# A nanobody against the heme-degrading monooxygenase HmoA

The target was HmoA, a heme-degrading monooxygenase from Pseudomonadota. The site combined a helical surface, rich in aromatic and aliphatic side chains, with neighboring strands and a cluster of acidic residues.

Target sequence: MIATIWRFRVRPEMATEFARAYGPRGDWVHLFERAPGYAGTELLKLHGEPATWLTIDRWQSEAHYAHAKASLADEYAALDRRCEAYTYDETWLGLHTVID

Starting nanobody: EVQLVESGGGLVQPGGSLRLSCAASGFNFSSRQMSWVRQAPGKGLEWVATISSEEGDTDYVDSVKGRFTISRDNAKKSLYLQMNSLRAEDTAVYYCARLLFGGIDFDYRGQGTLVTVSS

Here is the predicted structure of the unmutated complex.
């Protein structure tokens, strides 16, 4: 099991739209669940910093994640363009091994 | 439309320096993590360096640490790579890229800029 983590700074006026798109029933989950090995997304909001949010996306393996990138690339880019207005910072925090 | 235009490449002797520039347009540059990637003759793309949109966090491939410095100017929508102590193995076409899918699937839409390190 691997996880990829993103940190966002969300525009206050767009927080509802951001949470809808990035949440567990949102547009990103709808896209990722079409790929084999997708294992879910958590959307987290940082206490004390209302603009700061994290997503944790889980994949069964690095190979599944690599395949998803190849197969979803165009749709990912299109959704990313539509979501640009919600945030003023998007930072990838890396690929992680889930320890159980 | 997204445009990335690289410049500043050239022929340089080993130990020399170059400064690369990238002009960005068509997206919110100031909110995006940005990277330099390179392609040596007959090789695949190699990640070189990354800079965050805020906090100034940088990361480098081990082979360039201490020699290369990535920087940005959000007001000018520009990305830079200062390359010092150049080596023959740094010979490549250099592209500026916006990260998609976390670091491997780069959007490199310019022609790139050629750096040749040769005596």
């Amino acid at each position: 099991m691997i996880a990829t983590i993103w940190r966002f700074r969300v525009r206050p006026e767009m927080a509802t739209e951001f949470a809808r798109a990035y949440g567990p029933r949102g547009d990103w989950v709808h896209l990722f669940e079409r790929a084999p090995g997708y294992a879910g997304t958590e959307l987290l909001k940082l206490h004390g910093e209302p603009a700061t949010w994290l997503t944790i996306d889980r994949w069964q393996s690095e190979a599944h994640y690599a395949h998803a990138k190849a197969s979803l690339a165009d749709e990912y880019a299109a959704l990313d363009r539509r979501c640009e207005a919600y945030t003023y910072d998007e930072t990838w925090l890396g690929l992680h091994t889930v320890i159980d | 439309e997204v445009q990335l235009v690289e410049s500043g490449g050239g022929l340089v002797q080993p130990g020399g320096s170059l400064r690369l520039s990238c002009a960005a347009s068509g997206f919110n540059f100031s909110s995006r993590q940005m990277s330099w990637v390179r392609q040596a003759p007959g090789k695949g793309l190699e990640w070189v360096a990354t800079i965050s949109s805020e906090e100034g966090d940088t990361d480098y491939v081990d082979s360039v640490k201490g020699r290369f410095t990535i920087s940005r100017d959000n007001a000018k929508k520009s990305l830079y790579l200062q390359m010092n102590s150049l080596r023959a193995e740094d010979t490549a076409v250099y592209y500026c890229a916006r990260l998609l899918f976390g670091g491997i699937d780069f959007d490199y839409r310019g022609q790139g800029t050629l750096v040749t390190v040769s005596s």

All structures and outcomes here came from computed models of the interface, and none was measured. Numbering runs sequentially along each chain, without an antibody scheme.

In the starting model, the binder's CDR1 lay along a target strand. Binder S31 rested on target Y88 and shared a backbone hydrogen bond with E90, while binder R32 formed salt bridges to target D80, E84 and E90. CDR2 met target R9 and D89. In CDR3, binder L100 leaned on target Y76, and binder F101 sat among target F32, Y65, A68, K69, L72 and Y76. This design served as the first lead.

## CDR1, the acidic cluster and the helical pocket

The first variant, S to H at position 31 with F to I at position 101, was a predicted regression from the current lead. It could not be placed reliably on the target, so its new contacts were unknown. Isoleucine may have filled the helical pocket less well than a phenyl ring, or histidine may have crowded the strand.

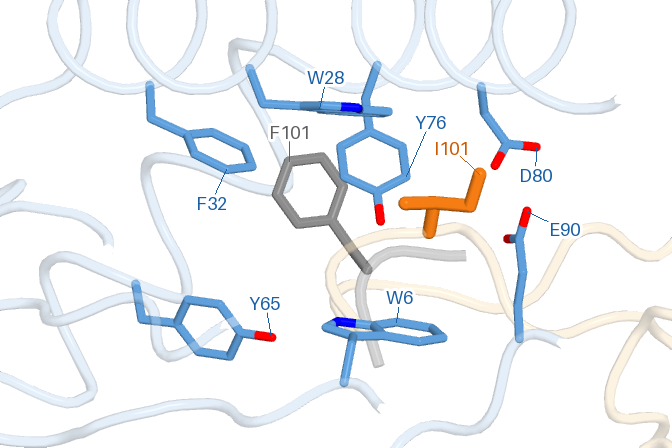
F to I at position 101, laid onto the earlier design's pose, with the old side chain gray, the new one orange and target residues including F32, Y65 and Y76 blue. Each close-up shows one of several predicted models, with close polar atoms joined by dashes; the discussion ignores those that don't recur across predictions.

Once S to H at position 31 and Q to Y at position 33 were introduced, the modelled interaction weakened. Binder Q33 had hydrogen-bonded to the backbone of target W92. No dependable pose emerged, but two added rings could have been hard to accommodate where the chains ran so close.

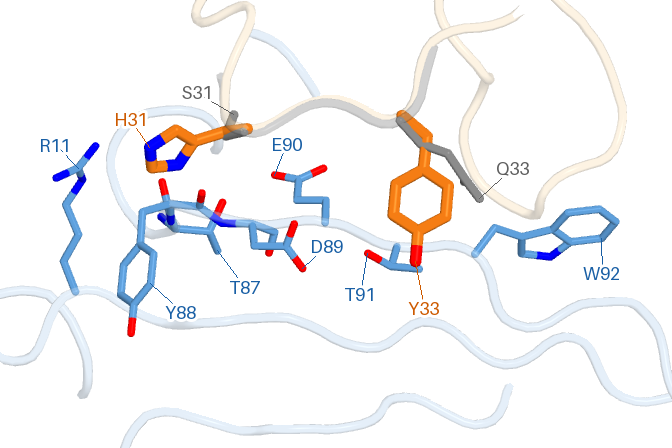
S to H at position 31 and Q to Y at position 33, laid onto the earlier design's pose beside target Y88, E90 and W92.

Modeling suggested that, with R to Y at position 32 and S to G at position 53, the binder lost affinity. Its placement was uncertain, although tyrosine could not have kept arginine's salt bridges, and glycine lacked the hydroxyl with which serine could bond to target D89.

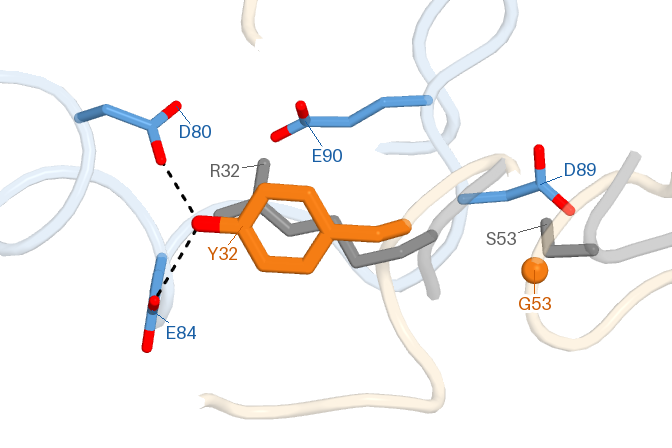
R to Y at position 32 and S to G at position 53, with target D80, E84, D89 and E90.

For N to K at position 28 with R to H at position 32, predicted binding showed a loss relative to the current lead. Binder N28 had only grazed target R11, E84 and T87. The variant found no settled pose; a nearby lysine apparently could not compensate for trading arginine for a shorter, mostly neutral histidine.

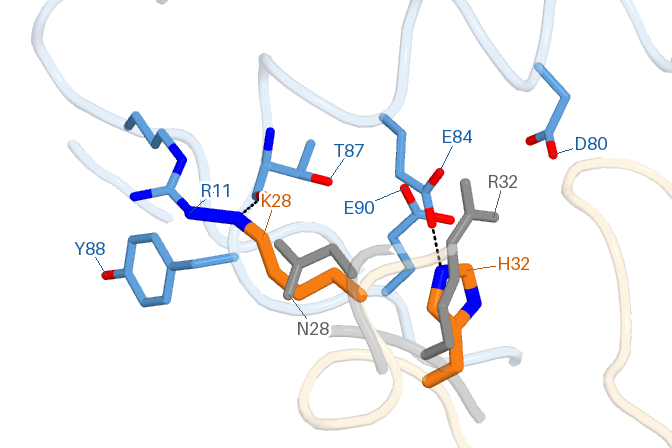
N to K at position 28 and R to H at position 32, near target R11, D80, E84 and E90.

R to Q at position 32 with G to L at position 103 was a computed step backward. The model left the orientation unresolved. Glutamine offered hydrogen bonds but no charge for the acidic cluster, while leucine added bulk where binder G103 had just brushed target W92.

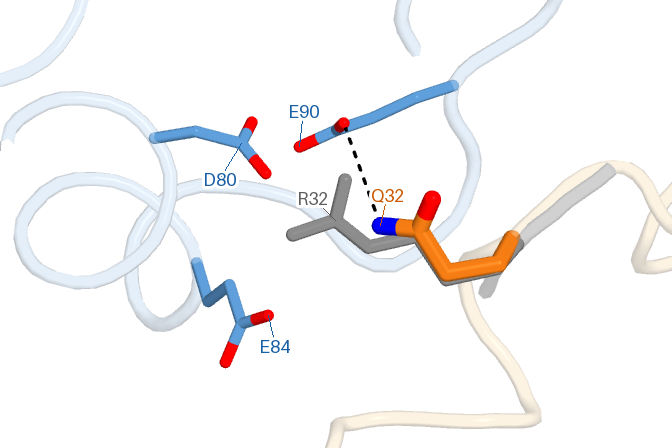
R to Q at position 32, facing target D80, E84 and E90.

With R to N at position 32 and F to W at position 101 in place, the predicted interaction weakened. No trustworthy complex formed. Asparagine was short and neutral, and tryptophan may have been too large for the helical pocket, but their effects could not be separated.

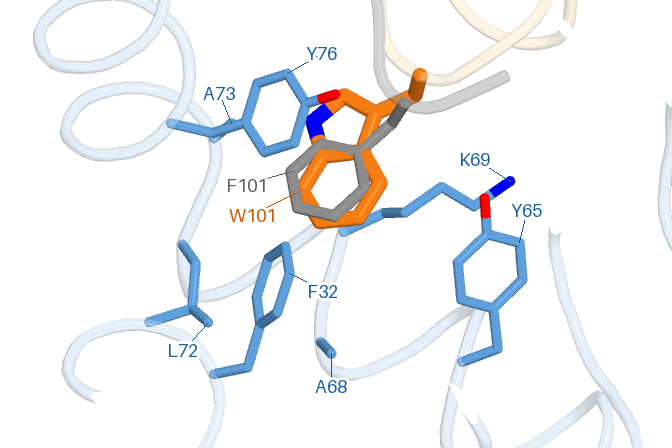
F to W at position 101, among target F32, Y65, K69, L72 and Y76.

The models indicated that R to S at position 32 with G to I at position 103 cost the binder affinity. The new contacts could not be assigned. Serine could hardly span the target's carboxylates, and a branched isoleucine may have restricted a CDR3 conformation that glycine allowed.

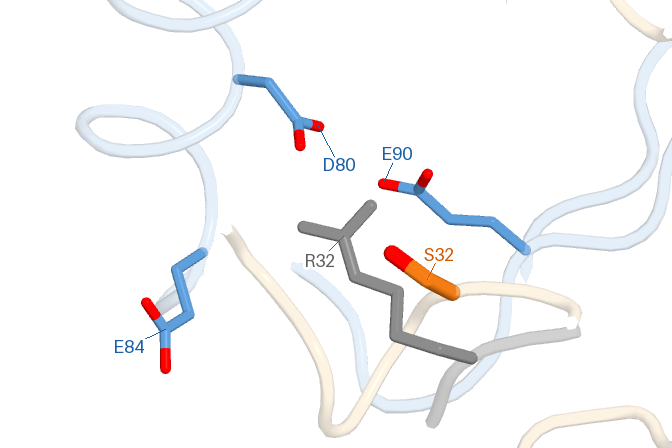
R to S at position 32, with target D80, E84 and E90.

For E to V at position 55 with F to L at position 101, computed binding fell below the current lead. Binder E55 had no stable partner then, which cast more suspicion on the pocket swap, where leucine kept the hydrophobicity but lost the flat ring. Without a reliable pose, that remained an inference.

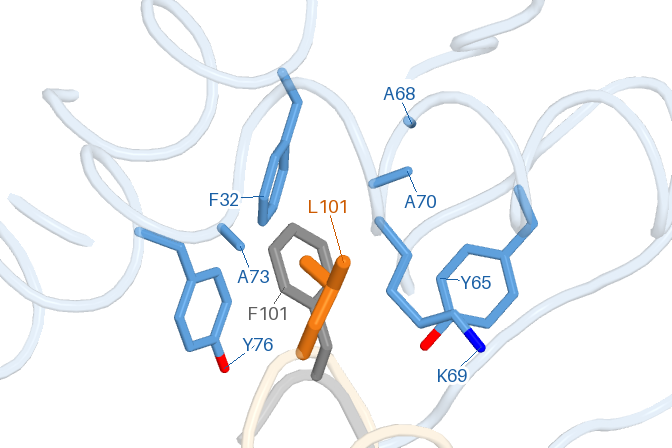
F to L at position 101, near target F32, Y65, A68, K69 and Y76.

S to R at position 30 with S to D at position 31 was a predicted setback. Both serines had lain against target Y88, position 30 only lightly. The variant's placement was doubtful, though aspartate plausibly met repulsion from target D89 and E90.

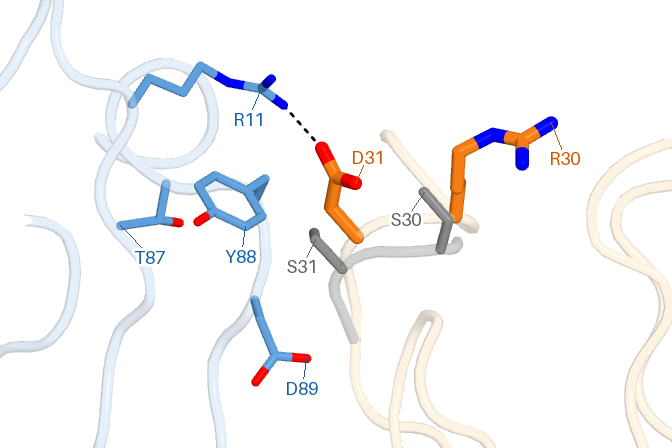
S to R at position 30 and S to D at position 31, beside target R11, T87, Y88 and D89.

## CDR2 at the strand and CDR3 at the helices

Once S to T at position 52 and S to A at position 53 were introduced, the modelled interaction strengthened, and this variant became the current lead. The new side chains explained little: binder T52 gained a light touch on target T91, and binder A53 gave up the hydrogen bond to target D89. However, binder Q33 gained a backbone hydrogen bond with target E90, and binder E54 gained one to target D89 along with packing against Y88. The pair may have seated the binder better along the strand, even though binder F101 lost its contacts with target F32 and K69 and its bond to Y65.

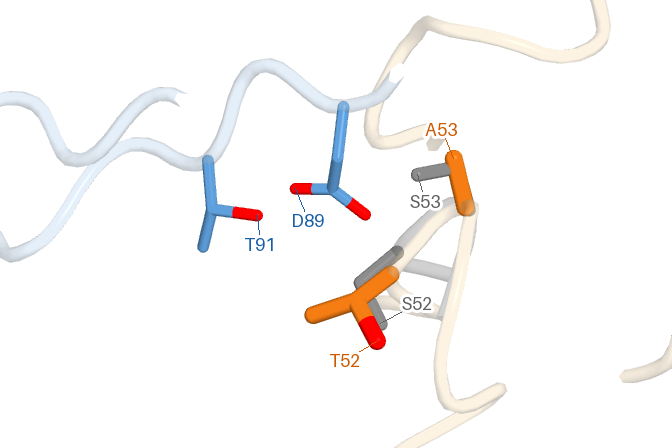
S to T at position 52 and S to A at position 53, with target D89 and T91.

Modeling suggested that, upon E to R at position 54 and F to V at position 101, the binder lost a great deal of affinity. In the current lead, binder E54 paired with target R9, and binder F101 had shifted toward target W6, F8, Y22 and W28. No credible pose remained. Arginine probably repelled R9, and valine offered little surface to those aromatics.

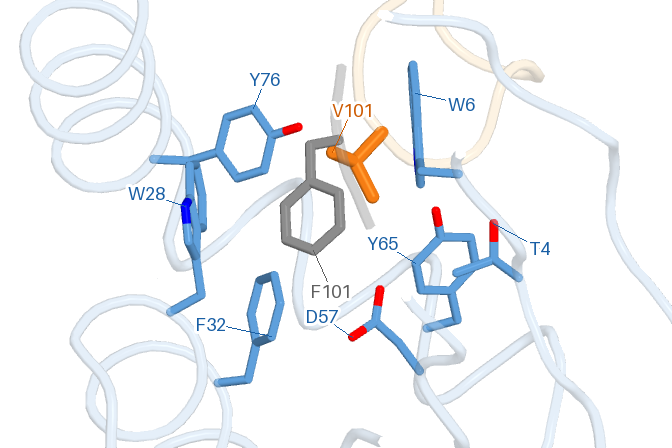
F to V at position 101, near target W6, W28, D57 and Y76.

For R to N at position 32 with L to V at position 100, predicted binding dropped far below the current lead. The complex was too uncertain to read, but the swaps removed the charge facing the acidic cluster and shortened the side chain that had reached target Y76.

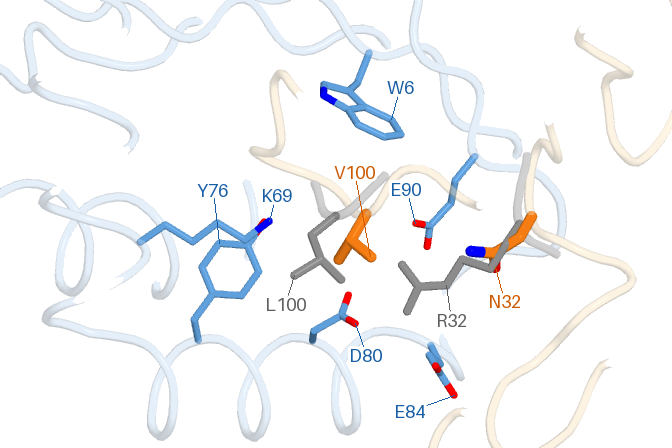
L to V at position 100 and R to N at position 32, with target Y76, D80, E84 and E90.

F to Y at position 27 with R to Q at position 98 brought essentially no predicted change, and neither swap was kept. Either ring at position 27 merely skimmed target E84. Binder R98, originally salt-bridged to target E84, by now only grazed D80, so glutamine had little contact to lose. Elsewhere, gains by binder L100 on target Y76, A77 and D80 may have balanced CDR3's losses at target W6 and F8.

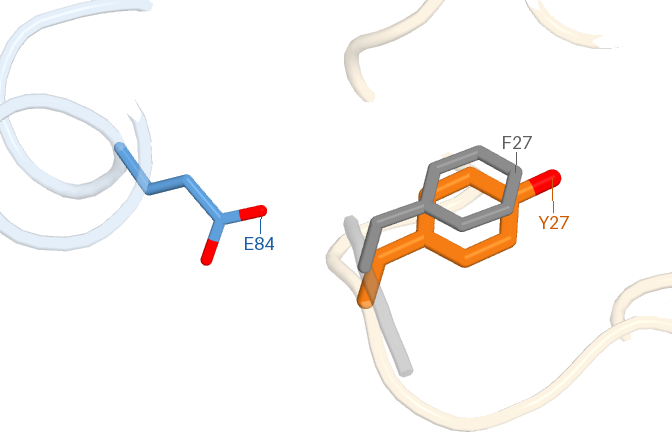
F to Y at position 27, beside target E84.

After S to G at position 30 and L to F at position 100, the computed interaction strengthened, and both swaps were carried forward. Position 30 kept its glancing contact with target Y88. Where leucine had met only target Y76, phenylalanine also covered A73 and A77, whose small side chains plausibly left room for a broad ring. Binder F101 left target W6 and F8 and regained F32 and the bond to Y65, while binder A53 gained a backbone hydrogen bond to target D89. The contacts pointed toward the phenylalanine, although glycine may have contributed.

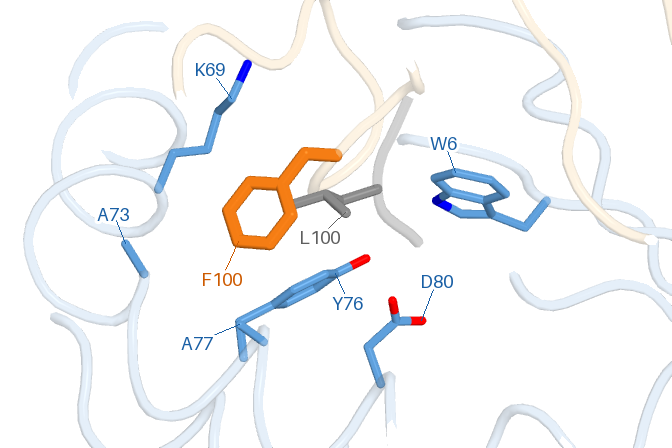
L to F at position 100, with target A73, Y76 and A77.

The models indicated that A to R at position 53 with E to D at position 55 sharply reduced affinity. Binder E55 had by then formed a salt bridge with target R9. The variant had no well-defined pose; aspartate may have fallen short of R9, and arginine may have crowded the backbone contact with target D89 despite its complementary charge.

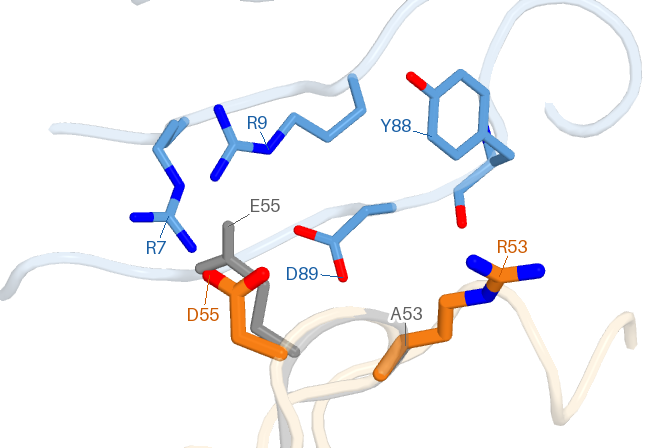
A to R at position 53 and E to D at position 55, near target R7, R9, Y88 and D89.

## CDR1 and the CDR3 flank

For G to S at position 30 with R to Y at position 32, predicted binding showed a large loss against the current lead. The binder could not be positioned with confidence. Because earlier leads had accommodated serine at position 30, removal of arginine's salt bridges was the likelier cause.

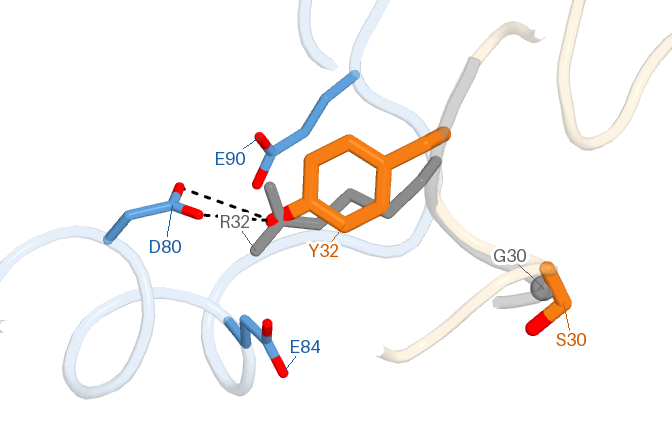
R to Y at position 32 and G to S at position 30, with target D80, E84 and E90.

I to Y at position 104 with D to P at position 107 was a predicted improvement and became the current lead. Isoleucine had made no lasting contact, whereas tyrosine lay against target W92, a suitable partner for an aromatic ring. Binder L99 also recovered its contact with target W6. Position 107 had no steady partner before or after, so any help from proline was presumably indirect, perhaps through stiffening the loop.

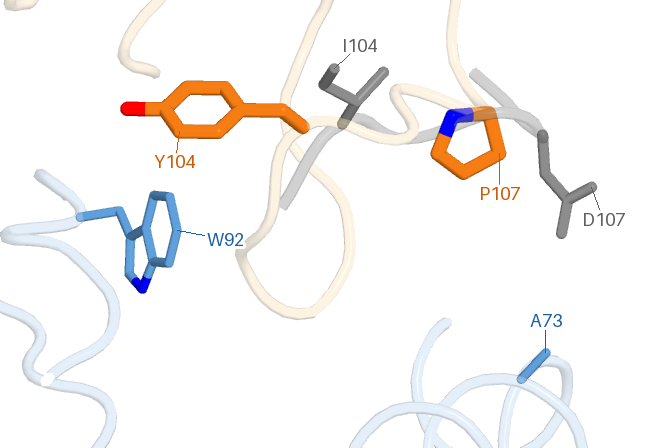
I to Y at position 104 and D to P at position 107, with target A73 and W92.

Once S to K at position 31 and G to L at position 103 were introduced, the modelled interaction weakened greatly. Lysine's contacts did not explain this: it kept the backbone bond to target E90 and added salt bridges to E84 and E90. Leucine pressed against target K69, but binder G102 lost its backbone bonds to target Y65 and K69, and binder Y104 left target W92. Distortion of CDR3 may have outweighed the new contacts.

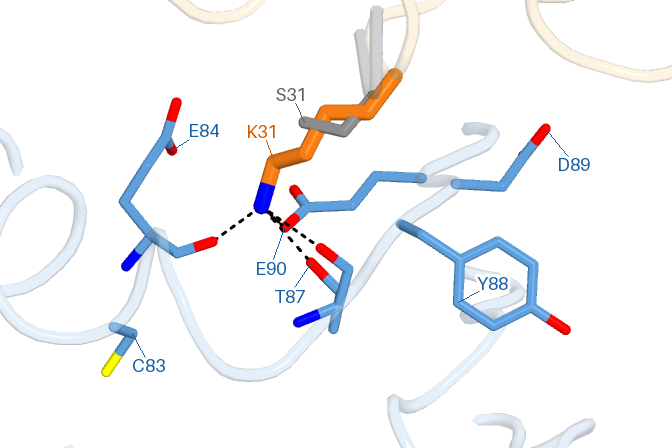
S to K at position 31, among target E84, T87, Y88 and E90.

Modeling suggested that, with N to R at position 28 and R to Y at position 32, the binder lost affinity. Tyrosine lay against target E84 and E90, but the salt bridges were gone. Binder R28 kept asparagine's backbone bond to target E84 and reached A85, yet brought positive charge close to target R11. Gains elsewhere, including a salt bridge from binder E54 to target R9, evidently did not compensate.

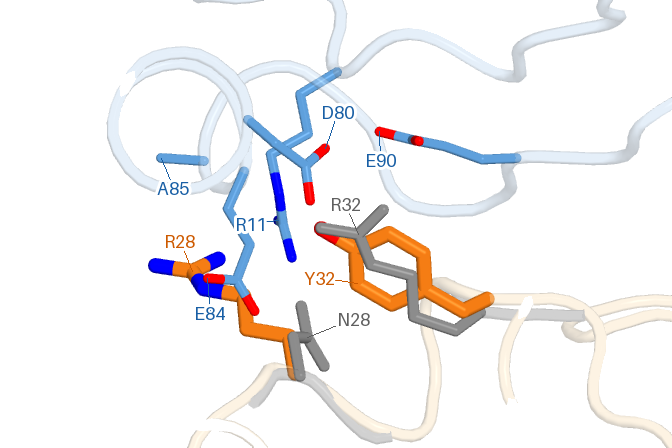
N to R at position 28 and R to Y at position 32, near target R11, D80, E84, A85 and E90.

## The whole interface

The best design carried S to G at position 30, S to T at 52, S to A at 53, L to F at 100, I to Y at 104 and D to P at 107. Its predicted binding was far better than the start's, and its interface was modelled with confidence.

Final nanobody: EVQLVESGGGLVQPGGSLRLSCAASGFNFGSRQMSWVRQAPGKGLEWVATITAEEGDTDYVDSVKGRFTISRDNAKKSLYLQMNSLRAEDTAVYYCARLFFGGYDFPYRGQGTLVTVSS

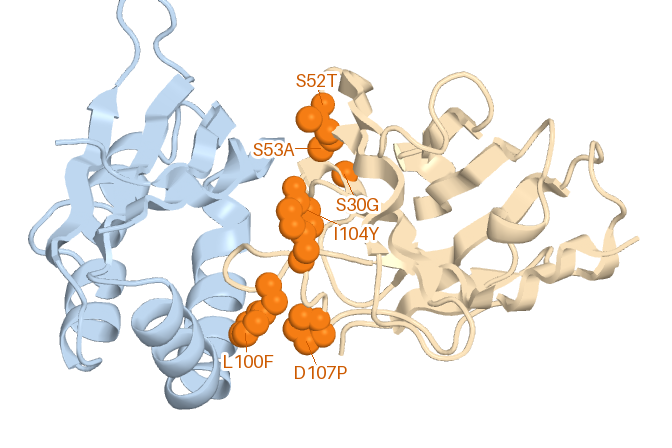
The final complex, with the target pale blue, the binder pale orange and side chains that differ from the start as orange spheres.

Swaps always came in pairs, so preferences at single positions remained inferences. The predictions most consistently favored two binder anchors: arginine at 32, bridging target D80, E84 and E90, and phenylalanine at 101 in the helical pocket. Every variant replacing either fared worse, even with another aromatic at 101. Around them, the models favored phenylalanine at 100 over target A73, Y76 and A77, and tyrosine at 104 against target W92, with binder L99 touching target W6 and W92.

Along the strand, the predictions favored small residues at binder positions 30, 31 and 53, with Q33 and E54 helping to hold the chains together through backbone hydrogen bonds. Salt bridges completed the interface, from binder E55, R98 and D105 to target R9, D80 and K69 respectively. The models argued against losing the charge at binder position 32, reversing it at 54, adding bulk or charge at 31 and 53, or replacing the glycine at 103 with a large aliphatic side chain.